User: How can a small protein grip an exposed strand edge while suiting the greasy and charged side chains around it? My target is a response regulator from a Candidatus Competibacteraceae bacterium.

Target sequence: MIYVIDDDVSIRKALQRLLQSAGLPVCIFPSGDALLATVVPVAADCLIVDMHGPDGTGLELQQRLLQMGVRAPVIFTTGFDSEETRSKARQAGAVAFFLKPVDGQALLDAINSALEQAAP

Starting minibinder, 68 residues: SSNAERFKAAAEELKREYPDEDIEIYEEEDGTVFVVLKKKELIVMLPPNASEEQLERAVAILEKVLAQ

Model: It has to repay the cost of displacing water from polar groups while covering nonpolar ones. Every structure here, and every gain, loss or tie, is computed rather than measured. Each round changes the baseline, the best binder so far.

User: What does P47T do to the strength of the complex?

Model: It is predicted to weaken it, so the baseline stays. The binder's loop proline rests against target G23, L24 and P25, whereas threonine yields no reliable placement. The rigid ring may help shape that loop.

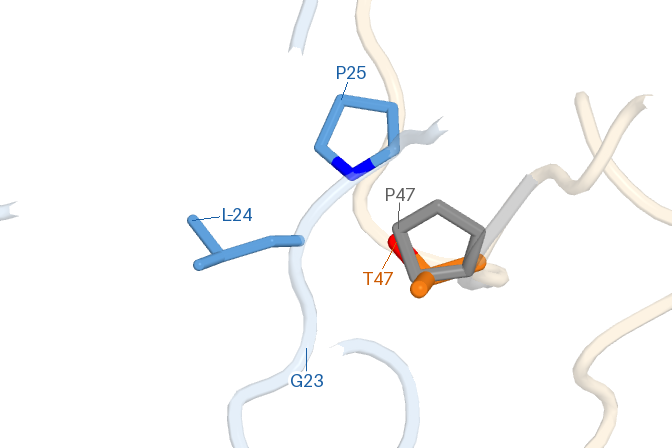
P47T overlaid on the earlier pose by target G23, L24 and P25, with the old side chain gray, the new orange and the target blue. In every panel, a dashed line is a polar contact in that particular model; the text goes by what most predictions agree on, which may be fewer bonds.

User: How does F34I affect the bound state?

Model: The modelled complex is greatly stabilised, and F34I enters the baseline. On the binder's second strand, phenylalanine lies against target Q16; isoleucine only grazes Q16 and Q20. Binder L46 gains contact with target P25, while binder E41 loses a backbone hydrogen bond to target R12. A smaller, strand-favoring residue may let the binder settle better.

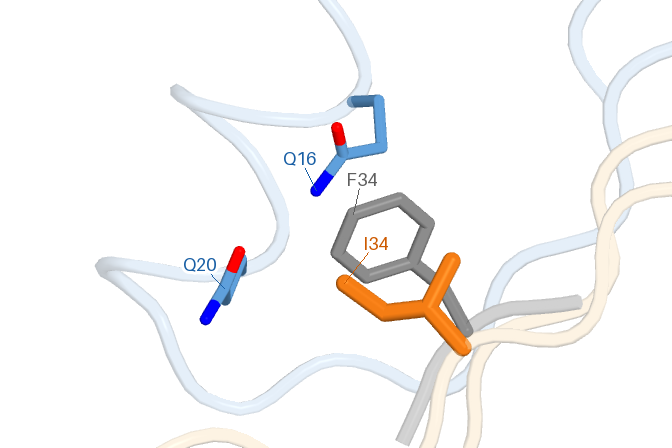
F34I beside target Q16 and Q20.

User: Does I34Q+L46R gain affinity?

Model: No, predicted affinity falls sharply, and the pair is dropped. No dependable binding mode emerges. Both changes put polar groups in hydrophobic positions, including third-strand L46 against target P25, but their effects cannot be separated.

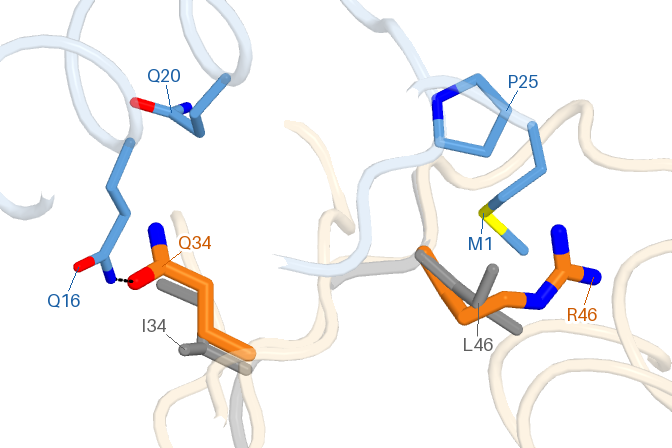
I34Q+L46R with target M1, Q16, Q20 and P25.

User: How does E41K+V44F stack up against the baseline?

Model: Far behind in predicted binding, so it is discarded. On the binder's third strand, E41 forms a salt bridge with target R12 and touches P30, while V44 meets target C27. The variant binds differently, its lysine by target L99 and P101 and its phenylalanine on A96. Charge reversal, added bulk or both could disfavor the original fit.

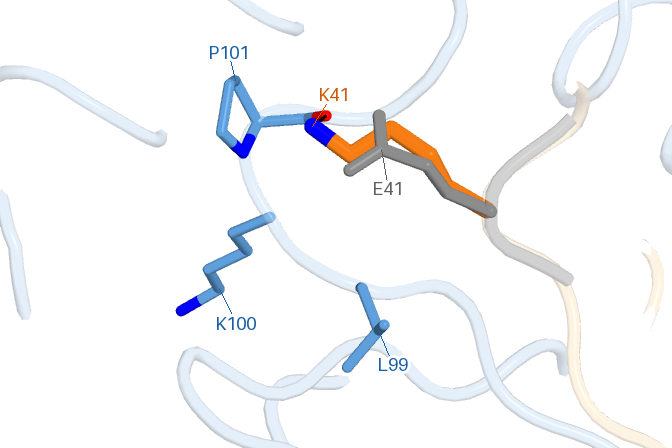
E41K near target L99, K100 and P101, with the old binder overlaid on the new pose.

User: What does K40Y do to binding strength?

Model: It greatly weakens predicted binding and is not kept. The binder's loop lysine only brushes target P30; tyrosine meets target A106 in a different binding arrangement. That faint original contact does not explain so large a loss.

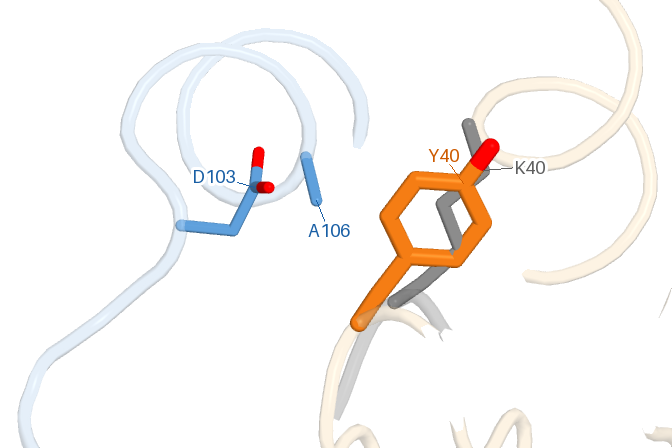
K40Y near target D103 and A106, with the old binder overlaid on the new pose.

User: How would you characterise the impact of F7L+A11G?

Model: The bound state is computed to be more stable, and both changes join the baseline. These first-helix positions make no lasting target contact before or after. Elsewhere, binder Q54 picks up target M1, and binder I61 target F29. An indirect adjustment of the fold is plausible, though neither change can be credited alone.

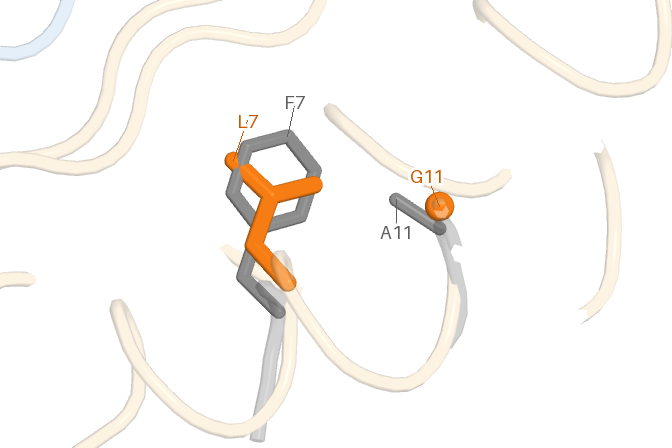
F7L+A11G, with no target residue close enough to draw.

User: Is M45Q+P47Y a gain in affinity?

Model: No, expected affinity drops steeply, and the baseline stands. Third-strand M45 nestles among target Q16, L19, Q20 and V26. Glutamine keeps the backbone pairing with V26 and adds hydrogen bonds, but loses L19. Tyrosine bonds to the backbone of target Q20 but gives up proline's contacts with L24 and P25. The new polar bonds apparently cannot repay the lost hydrophobic packing.

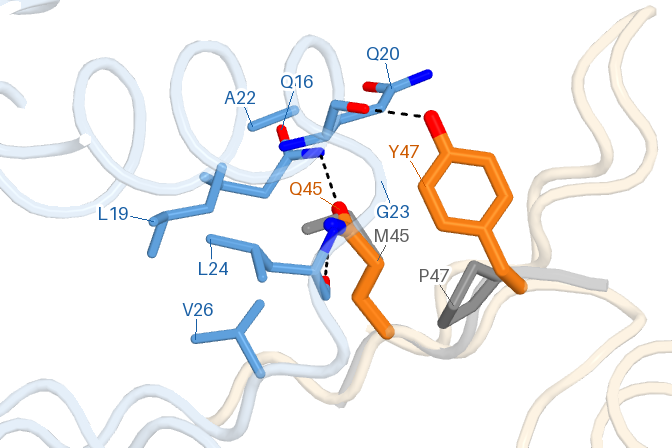
M45Q+P47Y with target Q16, L19, Q20, G23, L24 and V26.

User: Where does V36E stand against the baseline?

Model: Ahead on predicted binding, so it is carried forward. Valine on the second strand has no persistent target contact, whereas glutamate forms a salt bridge with target K13. Binder I43 also gains target K13 and Q16, although binder E28 loses its hydrogen bond to target Q20. The added charge pair probably drives the gain.

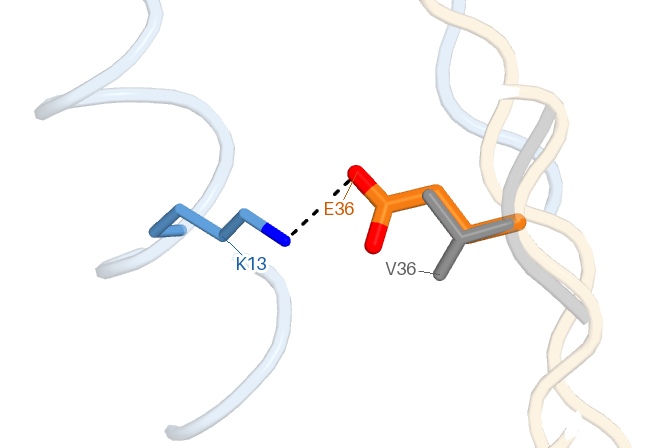
V36E beside target K13.

User: What does I43Y do to the complex?

Model: It weakens it greatly in the prediction, so isoleucine stays. Both residues pair the third strand's backbone with target I28, but tyrosine loses contact with target K13 and Q16, and binder E36's bridge to K13 disappears. The larger ring seems a poor fit here.

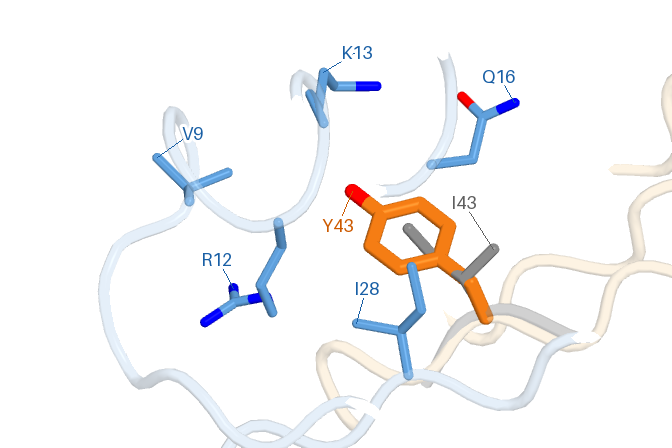
I43Y among target R12, K13, Q16 and I28.

User: How does the bound state respond to R57H?

Model: It is predicted to be strongly destabilised, and the change is dropped. From the binder's second helix, arginine hydrogen-bonds to target Y3 and forms a salt bridge with D45. Histidine keeps only the bond to Y3, probably because it is shorter and mostly uncharged.

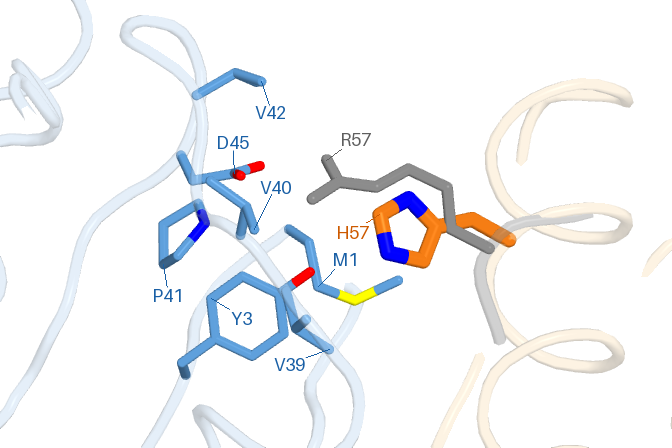
R57H with target M1, Y3 and D45.

User: Does D30E+Q54M improve affinity?

Model: No, computed affinity is about unchanged, so this round leaves the baseline alone. Binder loop position 30 loses its hydrogen bond to target Q20, while methionine on the second helix touches target M1 and P25 just as glutamine does. Both positions may be tolerant, or the effects may cancel.

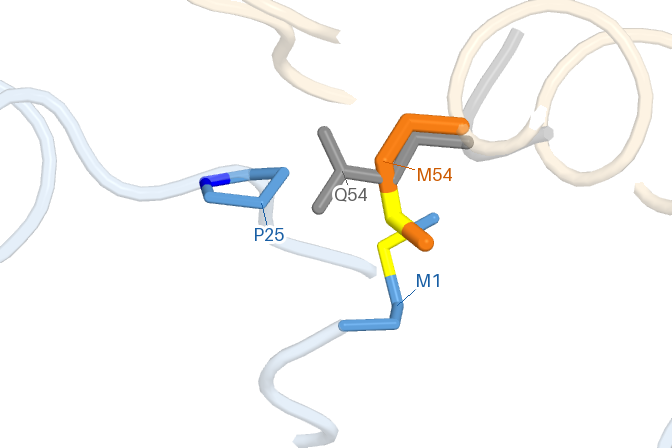
Q54M beside target M1 and P25.

User: How does E36K+L46P compare with the baseline?

Model: It trails far behind in predicted binding and is rejected. The baseline residues contact target K13 and P25 respectively, but the variant cannot be placed with confidence. Lysine might repel K13, and proline might distort the binder's pairing strand; either could be responsible.

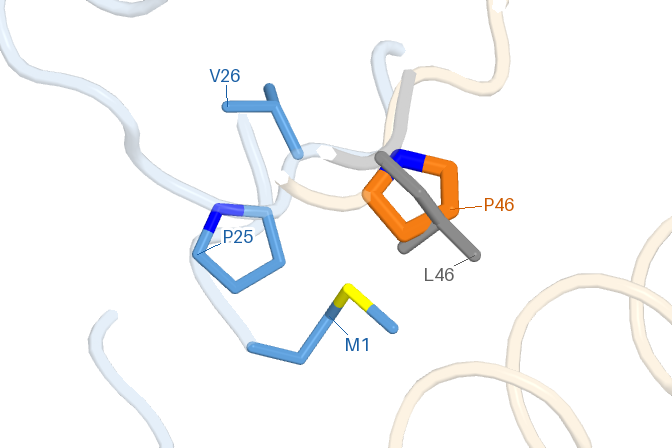
L46P overlaid on the earlier pose, near target M1, P25 and V26.

User: What does I61W do to the strength of the complex?

Model: The modelled complex is much weaker, so I61 remains. This second-helix isoleucine sits against target F29 and V39. Tryptophan keeps both, reaches C27 and hydrogen-bonds to T38, yet binder I43 loses target K13 and binder Q54 loses target M1. Its bulk may buy local contacts at the expense of the wider fit.

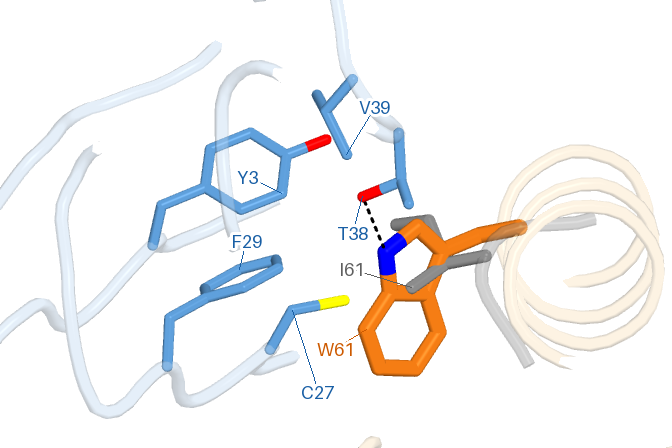
I61W among target C27, F29, T38 and V39.

User: What is the impact of R57M on the bound state?

Model: A large predicted destabilisation, so arginine is retained. No trustworthy arrangement emerges to inspect, but methionine lacks the charge and hydrogen-bond donors that arginine offers target D45 and Y3.

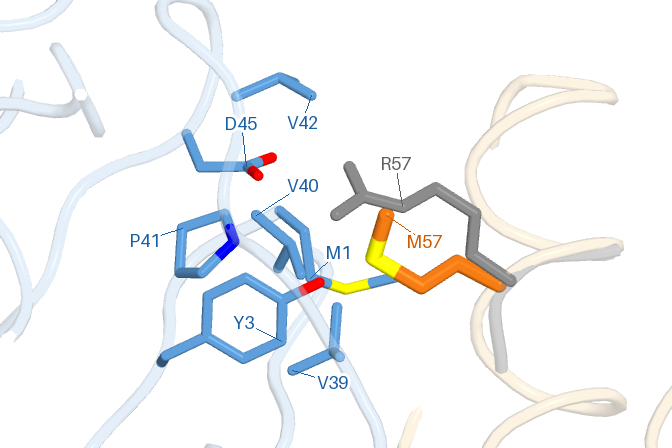
R57M overlaid on the earlier pose, near target Y3 and D45.

User: Is E41D a gain-of-affinity change?

Model: No, predicted affinity is essentially the same, and the baseline keeps glutamate. Aspartate preserves the salt bridge with target R12 and the contact with P30, suggesting that charge matters more here than length.

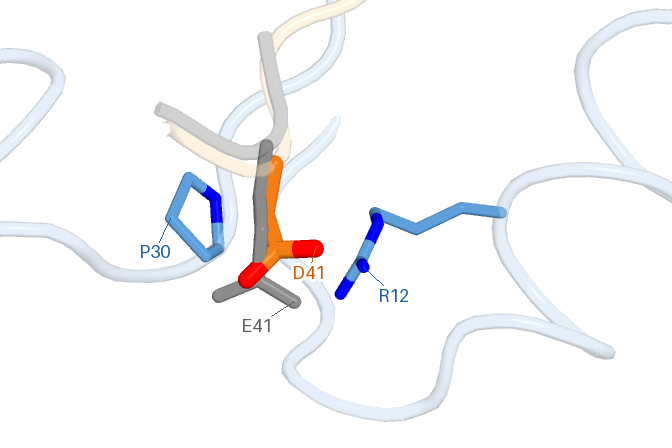
E41D beside target R12 and P30.

User: How does L46H+Q54E stack up on binding?

Model: It is predicted to be far behind the baseline and is set aside. Histidine loses leucine's hold on target P25, while glutamate keeps P25 but loses target M1. This nonpolar patch probably suits the more polar pair poorly, though the round isolates neither change.

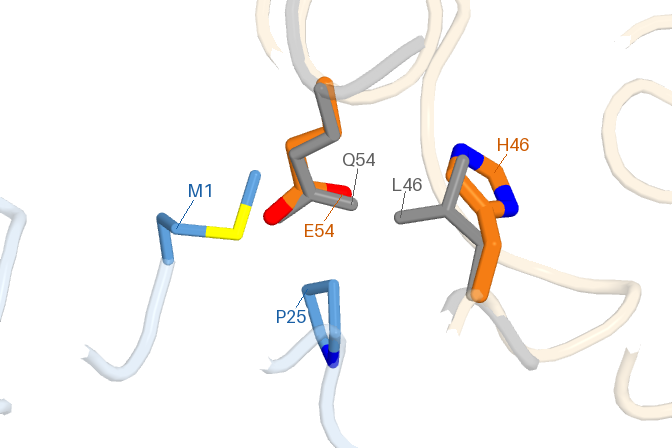
L46H+Q54E beside target M1 and P25.

User: What does R57L do to binding strength?

Model: It severely weakens predicted binding and is not adopted. Arginine's links to target Y3 and D45 vanish, and the binder relocates, with leucine against target V95, A114 and Q117. As with histidine and methionine, losing the charge pair is a likely cause.

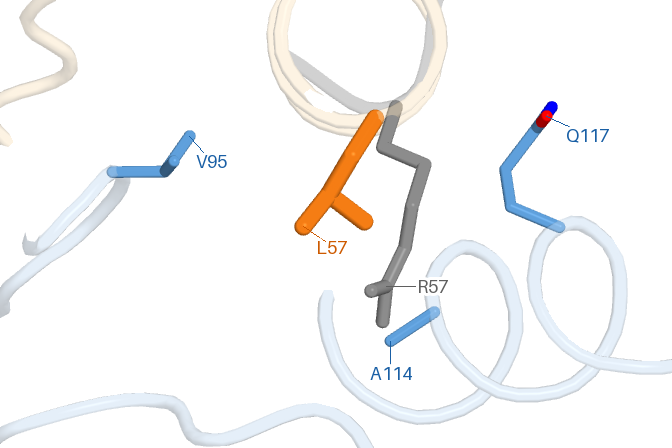
R57L near target V95, A114 and Q117, with the old binder overlaid on the new pose.

User: Which design comes out best, and what does this target want?

Model: The best carries F7L+A11G+F34I+V36E. It is predicted to bind far better than the start, with a confidently modelled interface.

Its sequence: SSNAERLKAAGEELKREYPDEDIEIYEEEDGTVIVELKKKELIVMLPPNASEEQLERAVAILEKVLAQ

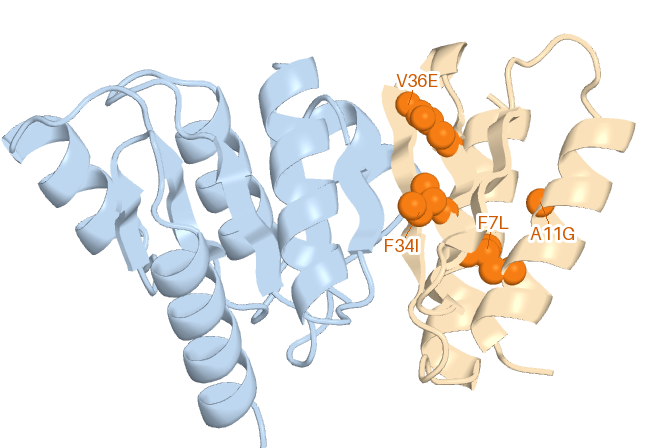
The final complex, with the target pale blue, the binder pale orange and side chains that differ from the start as orange spheres.

The predictions favor a binder strand whose I43 and M45 pair backbone to backbone with target I28 and V26. Hydrophobic side chains run from binder L42 to P47, with M45 reaching target L19, and L46 and P47 covering target P25. The binder's second helix adds I61 against target F29 and V39, and K64 and V65 against target T38.

Around that core, they favor complementary charges: binder R57 for target D45, glutamate at 36 for target K13, and either acidic residue at 41 for target R12. Isoleucine is preferred to phenylalanine at binder position 34, and F7L+A11G helps as a pair from outside the interface.

They argue against large aromatics at binder positions 40, 43 and 61, and against replacing R57 or P47. Reversing the acidic charges or making the hydrophobic strand polar also looks unfavorable, although that evidence comes only from paired changes.